The starting design is a 65-residue minibinder directed at the [ribosomal protein bS18]-alanine N-acetyltransferase of Corynebacterium. It lays its first strand alongside a strand of the target and rests its second helix on the neighboring surface.

Target sequence: MEQVLFAGDSPWTARMFHRELASPVSAYFGCDCDGMLVAYLGIGIRGPRNDPEFEILTIGCDPAYQRRGLARRLMGHAVHIAEKAHGPVYLEVRCDNDPAIALYRSFGFTIAGVRKNYYQPSGADAFTMVRPAV

Starting binder sequence: NSKPKWYALILDENGELVKIPVDPEEVTAKEALKEIKKVYKKMKKTPETEERMQNHLDLVSLLLQ

Here is the predicted structure of the unmutated complex.
């Protein structure tokens, strides 16, 4: 939701995936519709393997495929992973992204803090949100 | 209109994107983990690739529980 994904058509999108997919502390999941990758979720894992913490690094959906509940389903996957491991989930989101904040609240996230000038180059502020371990 | 299909996204030994099915309705955890291990088996063994593999295995195992 903070990024627009253009499945199959953009070298910039593929280059972004290659950099992110090379990270040892993250994993990406994707959703194909009509033979195209239209939504994705990057999730990071930190801490000891018997007490992990999770971070939603990015979540995106092609504008043409929005309103199909794909972001909600991706969040469901992330929460499912965290629940099975009994770990908390953290994320950052633009303070003015009301739809995303509402989505995260519906999964039990709450605002834990503010990071000033978190997003670059825009300088936009971010909320830090946390879903406690269950 | 086909239903959305879910994949784990992994770079292989040539830096190419591989999509591993992880839809609970279509694959078991055992099947998905086997396919992930096949991709990593072809890669050079370094501390980085071993850690990346284990993280993918852990996350997919949790996803499919």
């Amino acid at each position: 939701m903070e990024q627009v994904l253009f499945a199959g058509d953009s070298p910039w999108t593929a280059r972004m995936f290659h950099r992110e997919l090379a990270s040892p502390v993250s994993a990406y999941f994707g959703c194909d519709c009509d033979g195209m990758l239209v939504a994705y979720l990057g999730i990071g894992i930190r801490g000891p393997r018997n007490d992990p913490e999770f971070e939603i690094l990015t979540i995106g959906c092609d504008p043409a495929y929005q309103r199909r509940g794909l972001a909600r389903r991706l969040m469901g996957h992330a929460v499912h992973i965290a629940e099975k491991a009994h770990g908390p989930v953290y994320l950052e989101v633009r303070c003015d992204n009301d739809p995303a904040i509402a989505l995260y609240r519906s999964f039990g996230f709450t605002i834990a803090g503010v990071r000033k000038n978190y997003y670059q180059p825009s300088g936009a502020d971010a909320f830090t949100m946390v879903r406690p371990a269950v | 209109n086909s239903k959305p299909k879910w994949y784990a996204l992994i770079l292989d030994e040539n830096g190419e994107l591989v999509k591993i099915p992880v839809d609970p309705e279509e694959v078991t955890a055992k099947e998905a983990l086997k396919e992930i291990k096949k991709v990593y088996k072809k890669m050079k063994k370094t501390p980085e690739t071993e850690e990346r593999m284990q993280n993918h295995l852990d996350l997919v195992s949790l996803l499919l529980q």

Binder residues K5, Y7 and L9 form backbone hydrogen bonds with target D32, G30 and Y28, while binder P4 and W6 reach the target helix bearing L70, R73 and L74. On the binder's second helix, L59, V60, L62 and L63 cover a largely nonpolar patch around target A27, F29, I45 and I81, and R52, N55 and D58 add polar contacts. All structures described here are models, and whether binding rises or falls is a computed prediction that no experiment has checked. Each mutant is made from, and compared with, the best design so far, called the template.

The first mutant is N1->G + L59->I. Binder N1 has no persistent contact with the target, whereas L59 lies against target A27, I45, F54 and I81. The mutant is expected to be a stronger binder and becomes the template. G1 remains free, while I59 gives up target F54 and adds F29 and I43. Branching nearer the backbone probably suits the shape of this patch, although the two substitutions are not tested separately.

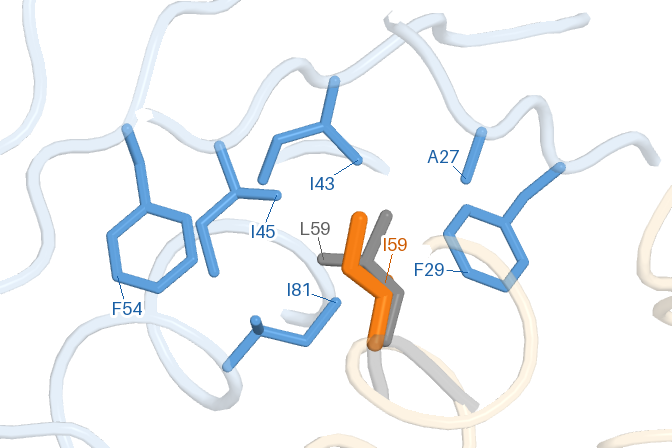
L59->I among target A27, F29, I43, I45, F54 and I81, with the old side chain in gray, the new one in orange and target residues in blue. The close-ups each come from a single predicted structure, whose polar contacts are dashed; the text goes by what most predictions agree on, which may be fewer bonds.

I59->V removes one carbon from the side chain that now meets target A27, F29, I43, I45 and I81. Computed binding is essentially unchanged, and the template keeps I59. Valine loses target I43 but holds the others, which suggests that a smaller branched side chain covers enough of the patch.

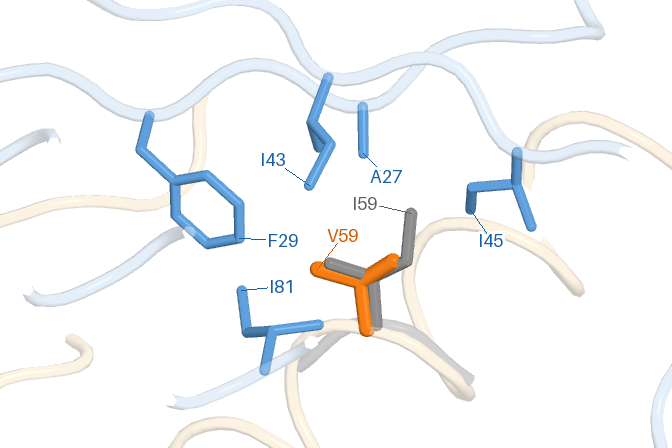
I59->V beside target A27, F29, I43, I45 and I81.

D58->E lengthens the acidic helix residue that forms a salt bridge with target R49. The calculation has no clear preference, so D58 stays. Glutamate preserves the bridge, and binder N55 gains a hydrogen bond to the same arginine. The flexible arginine can presumably meet a carboxylate at either distance.

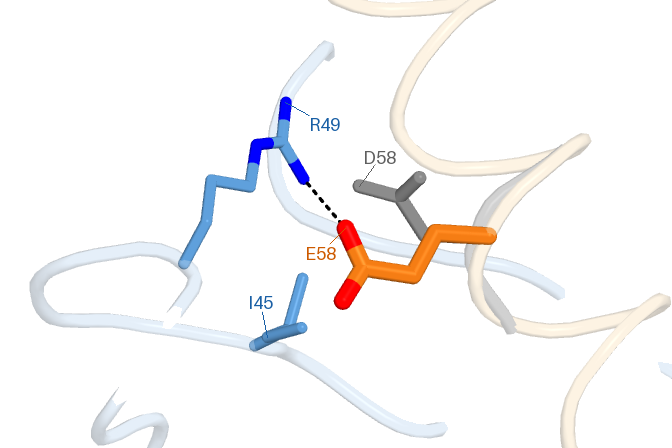
D58->E with target I45 and R49.

D58->E + V60->L alters the partner of target R49 again and also enlarges the helix residue resting on target F29. This mutant is a poorer predicted binder and is set aside. E58 now only grazes target I45 and R49, and L60 makes little contact with F29. Because D58->E alone is neutral, suspicion falls on the leucine or on the combination. The larger side chain may disturb the seating of the helix.

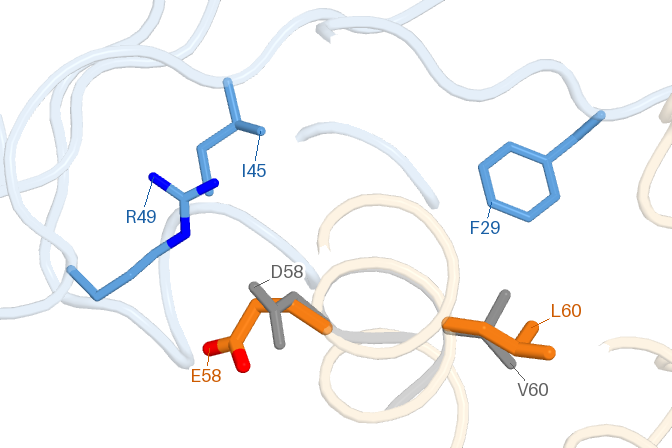
D58->E + V60->L near target F29, I45 and R49.

K5->E reverses the charge of a first-strand residue whose backbone pairs with target D32. Predicted binding stays about level, and the template is unchanged. E5 keeps the backbone hydrogen bond while placing its negative charge near that of target D32. The main chain seems to matter more here than the charge it carries.

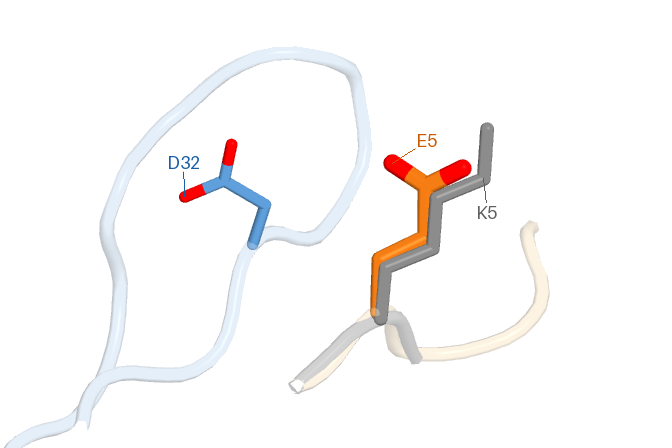
K5->E next to target D32.

L63->T changes a residue near the end of the second helix, where leucine contacts target F29, H77 and I81 and its backbone hydrogen-bonds to H80. Computed binding goes down, and L63 is retained. Threonine keeps only the bond to target H80. Elsewhere, binder W6 and V22 come against target F29, and W6 leaves target C31 and R73. The short, polar side chain probably cannot cover the surface that leucine buries.

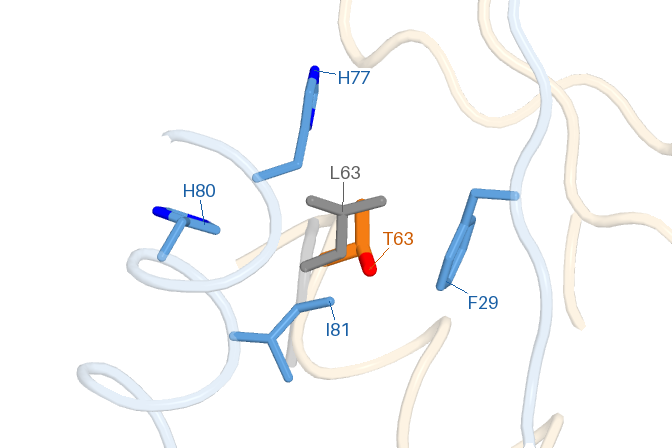
L63->T with target F29, H77, H80 and I81.

L11->F puts an aromatic ring on the first strand, where leucine touches H18, L21 and A22 of a target helix. The mutant is neither favored nor disfavored by the calculation, and L11 remains. Phenylalanine contacts target H18 and L21 but no longer A22, so the extra bulk appears to bring no useful packing.

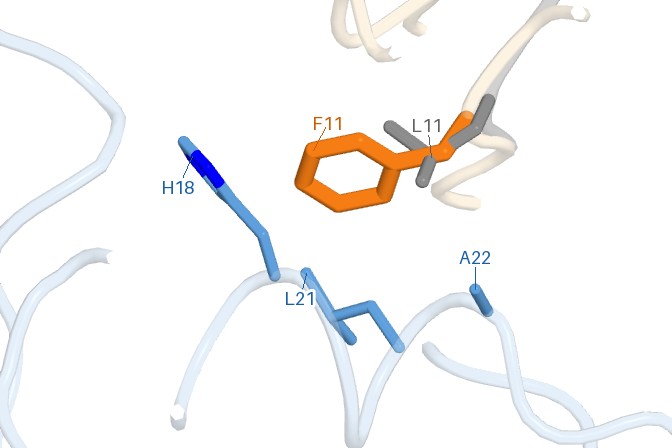
L11->F beside target H18, L21 and A22.

P4->V + A8->R replaces a loop proline lying against target C31, C33 and L70, together with a strand alanine facing target F29. The result is expected to be a much weaker binder and is discarded. V4 keeps target C31 and L70 but loses C33. R8 lies along target A27 and F29 and hydrogen-bonds to the backbone of Y28. Meanwhile, binder E48, H56 and V60 lose their contacts with target P24, A27 and F29, respectively. A long, charged side chain in this nonpolar region may displace the helix, but removing the rigid proline could also contribute.

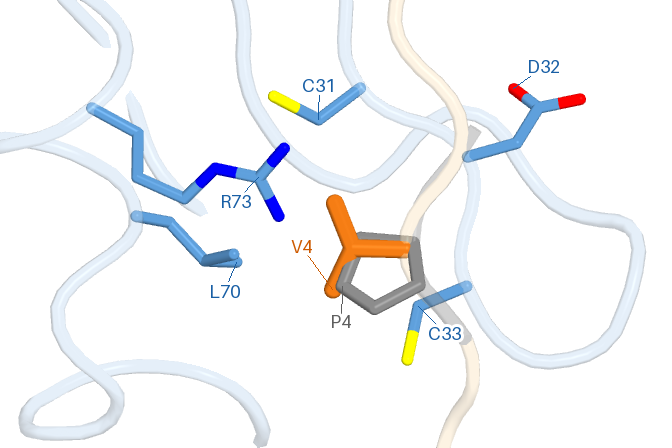
P4->V with target C31, D32, C33, L70 and R73.

I59->G + V60->S changes adjacent helix residues, the first contacting target A27, F29, I43, I45 and I81 and the second F29. Computed binding falls steeply, and neither substitution is kept. Both new residues barely reach the target. Binder L63 also loses target F29, and binder Q65 loses its backbone hydrogen bond to target H80. Loss of buried nonpolar surface is the likely cause, perhaps compounded by glycine's tendency to destabilize helices, though the share of each substitution is unknown.

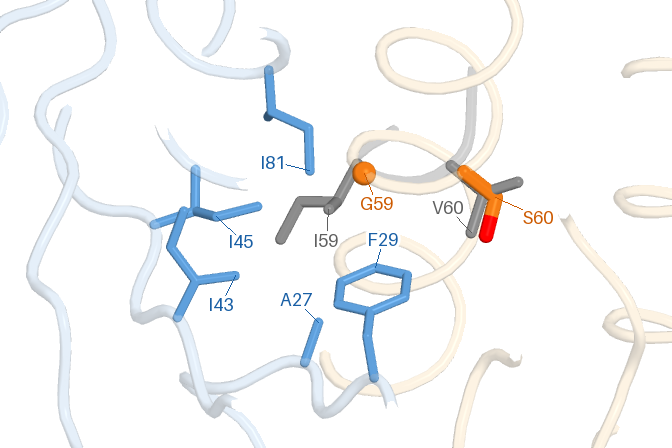
I59->G + V60->S opposite target A27, F29, I43, I45 and I81.

R52->I replaces a helix arginine that hydrogen-bonds to the backbone of target A22 and leans on P24. Predicted binding is much the same, so the template keeps R52. Isoleucine lies against target S23 and P24 without the hydrogen bond, and binder E48 loses touch with P24. New packing may offset the lost bond, or that bond may contribute little.

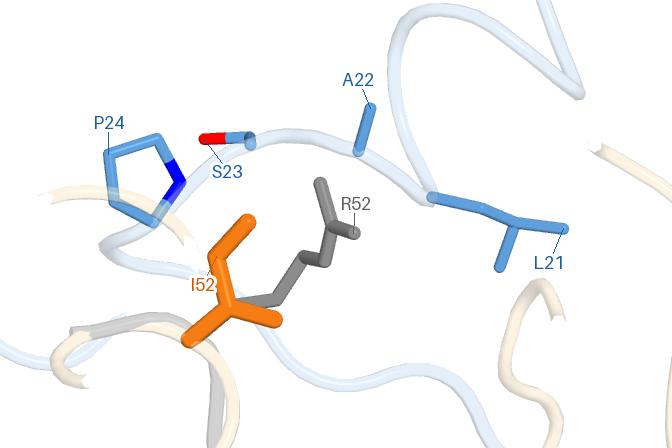
R52->I near target L21, A22, S23 and P24.

H56->Q, one helical turn along, exchanges a ring resting on target A27 for a flexible amide. The mutant is a better predicted binder and becomes the template. Q56 keeps the contact with target A27 and adds a hydrogen bond to the backbone of S26, although binder V60 eases away from target F29. Glutamine probably helps by satisfying a backbone group at the edge of the nonpolar patch that histidine does not engage.

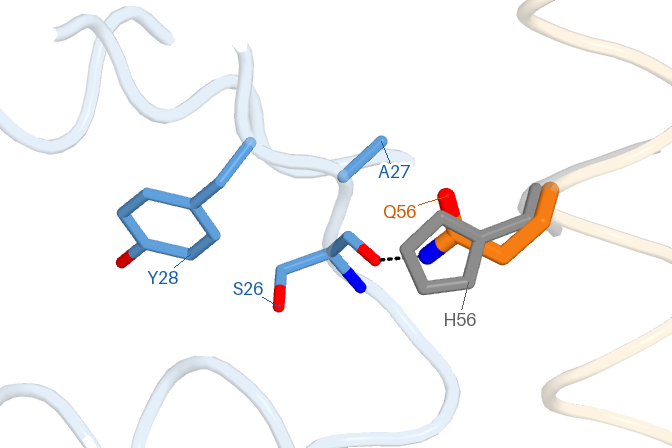
H56->Q with target S26, A27 and Y28.

Q65->F alters the binder's C-terminal residue, which lies against target K84 and bonds through its backbone to H80. The calculation disfavors the change, and Q65 stays. F65 has only a backbone hydrogen bond to target K84. The ring apparently finds no surface to cover in return for the contacts lost.

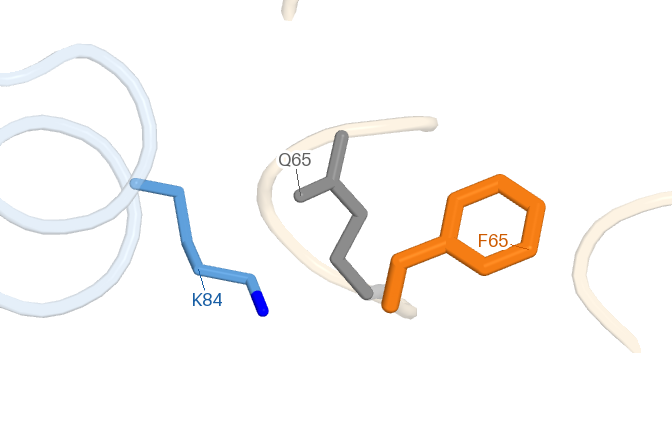
Q65->F beside target K84.

V60->R + Q65->R places arginines at a helix position that now only brushes target F29 and at the terminus that contacts target H80 and K84. This mutant is a far poorer predicted binder and is not carried forward. R60 meets target A27 and hydrogen-bonds to the backbone of Y28, while R65 bonds to the backbone of target K84. However, binder W6, R52 and I59 lose contact with target L70, A22 and F29, respectively. The new bonds probably fail to repay the disturbed packing and the cost of bringing charge near a nonpolar surface, but either arginine could be responsible.

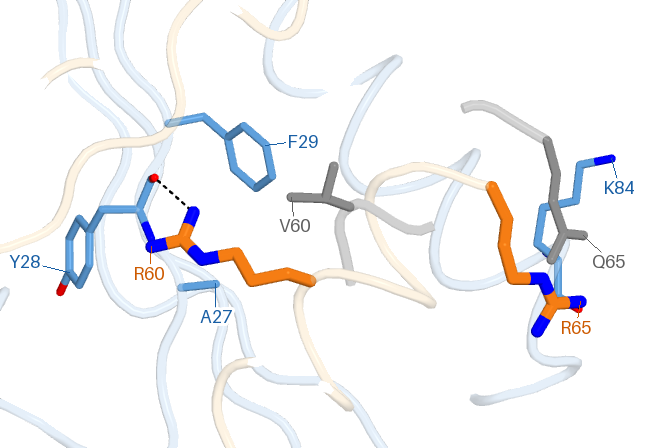
V60->R + Q65->R with target A27, Y28, F29 and K84.

K5->A trims the strand residue paired with target D32 to a methyl group. Computed binding hardly moves, and K5 is retained. The backbone hydrogen bond persists, and binder V60 regains contact with target F29. The similar results for lysine, glutamate and alanine support the view that this position works through its main chain.

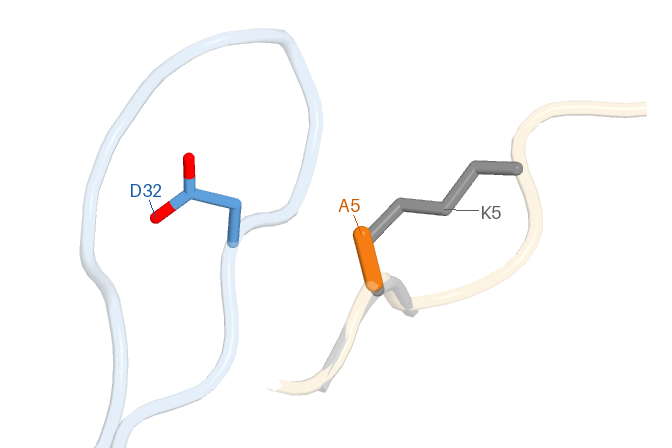
K5->A next to target D32.

A8->L enlarges the strand residue facing target F29. Computed binding goes up, and this mutant becomes the template. L8 still contacts target F29, and binder V22 now joins it there, while binder L62 loses a backbone hydrogen bond to target H80. Leucine probably fills the space around the aromatic ring more completely. The position evidently has room for more than alanine, so any harm from the earlier arginine is more likely due to its charge or length.

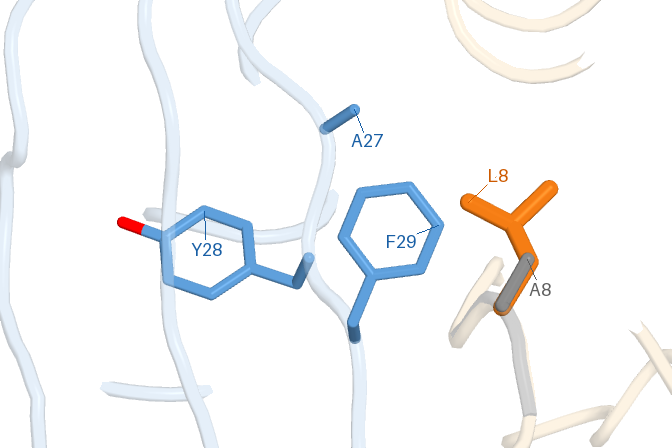
A8->L with target A27, Y28 and F29.

Y7->F + L11->W changes two residues of the first strand. Y7 pairs with the backbone of target G30 and lies against D32, while L11 touches target H18, L21 and A22. The mutant is predicted to bind about as well as the template, which stays as it is. F7 keeps both contacts, suggesting that the hydroxyl is dispensable. W11 moves to target M16, F17, E20 and Y28. Binder V60 regains target F29, but binder R52 loses its hydrogen bond and packing with target A22. These gains and losses may roughly cancel.

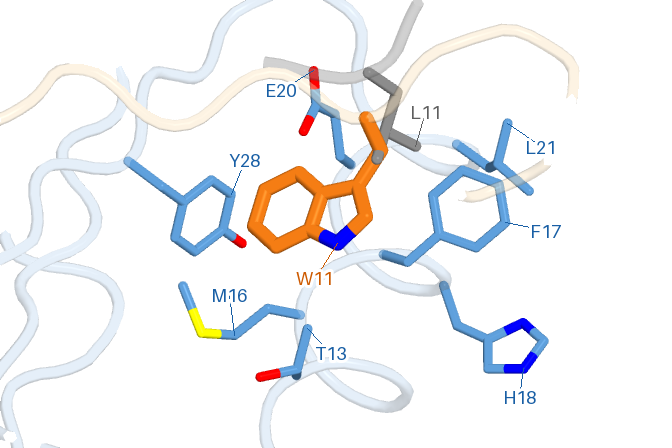
L11->W among target M16, F17, H18, E20, L21 and Y28.

The best design overall carries N1->G + A8->L + H56->Q + L59->I. It is expected to be a much stronger binder than the starting design, and its interface is modelled with confidence.

Final binder sequence: GSKPKWYLLILDENGELVKIPVDPEEVTAKEALKEIKKVYKKMKKTPETEERMQNQLDIVSLLLQ

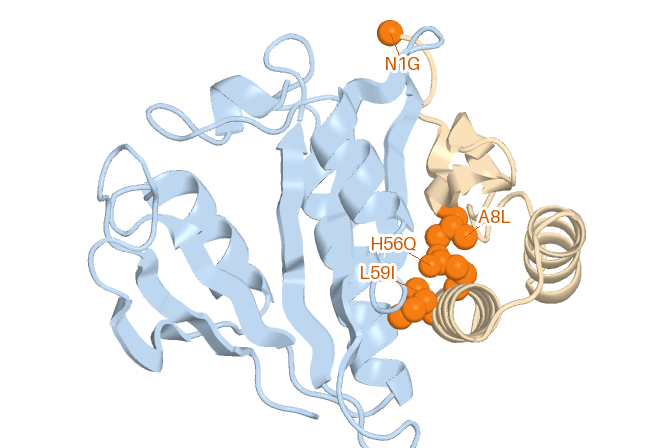
The final complex, with the target in pale blue, the binder in pale orange and the side chains that differ from the starting design as orange spheres.

For this target, the predictions favor a binder that pairs its backbone with target Y28, G30 and D32 and surrounds target F29 and the adjoining patch with well-fitted aliphatic side chains. On the binder, that means leucine at 8, isoleucine or valine at 59, and leucine at 63. Valine is the safest choice at 60, although its replacements all come paired with other substitutions. At the polar margins, the calculation prefers glutamine at 56, which reaches the backbone of target S26, and glutamine over phenylalanine at 65. Either acidic residue at 58 can pair with target R49.

Binder positions 5, 7, 11 and 52 accept the alternatives tried without a predicted gain, while W6, L9 and L62 pack broadly against the target but remain untested. The predictions argue against small or polar residues at binder positions 59 and 63 and, less certainly, against arginine at 8 or 60 beside target F29. A new hydrogen bond appears worthwhile when it leaves the nonpolar center of the interface largely intact.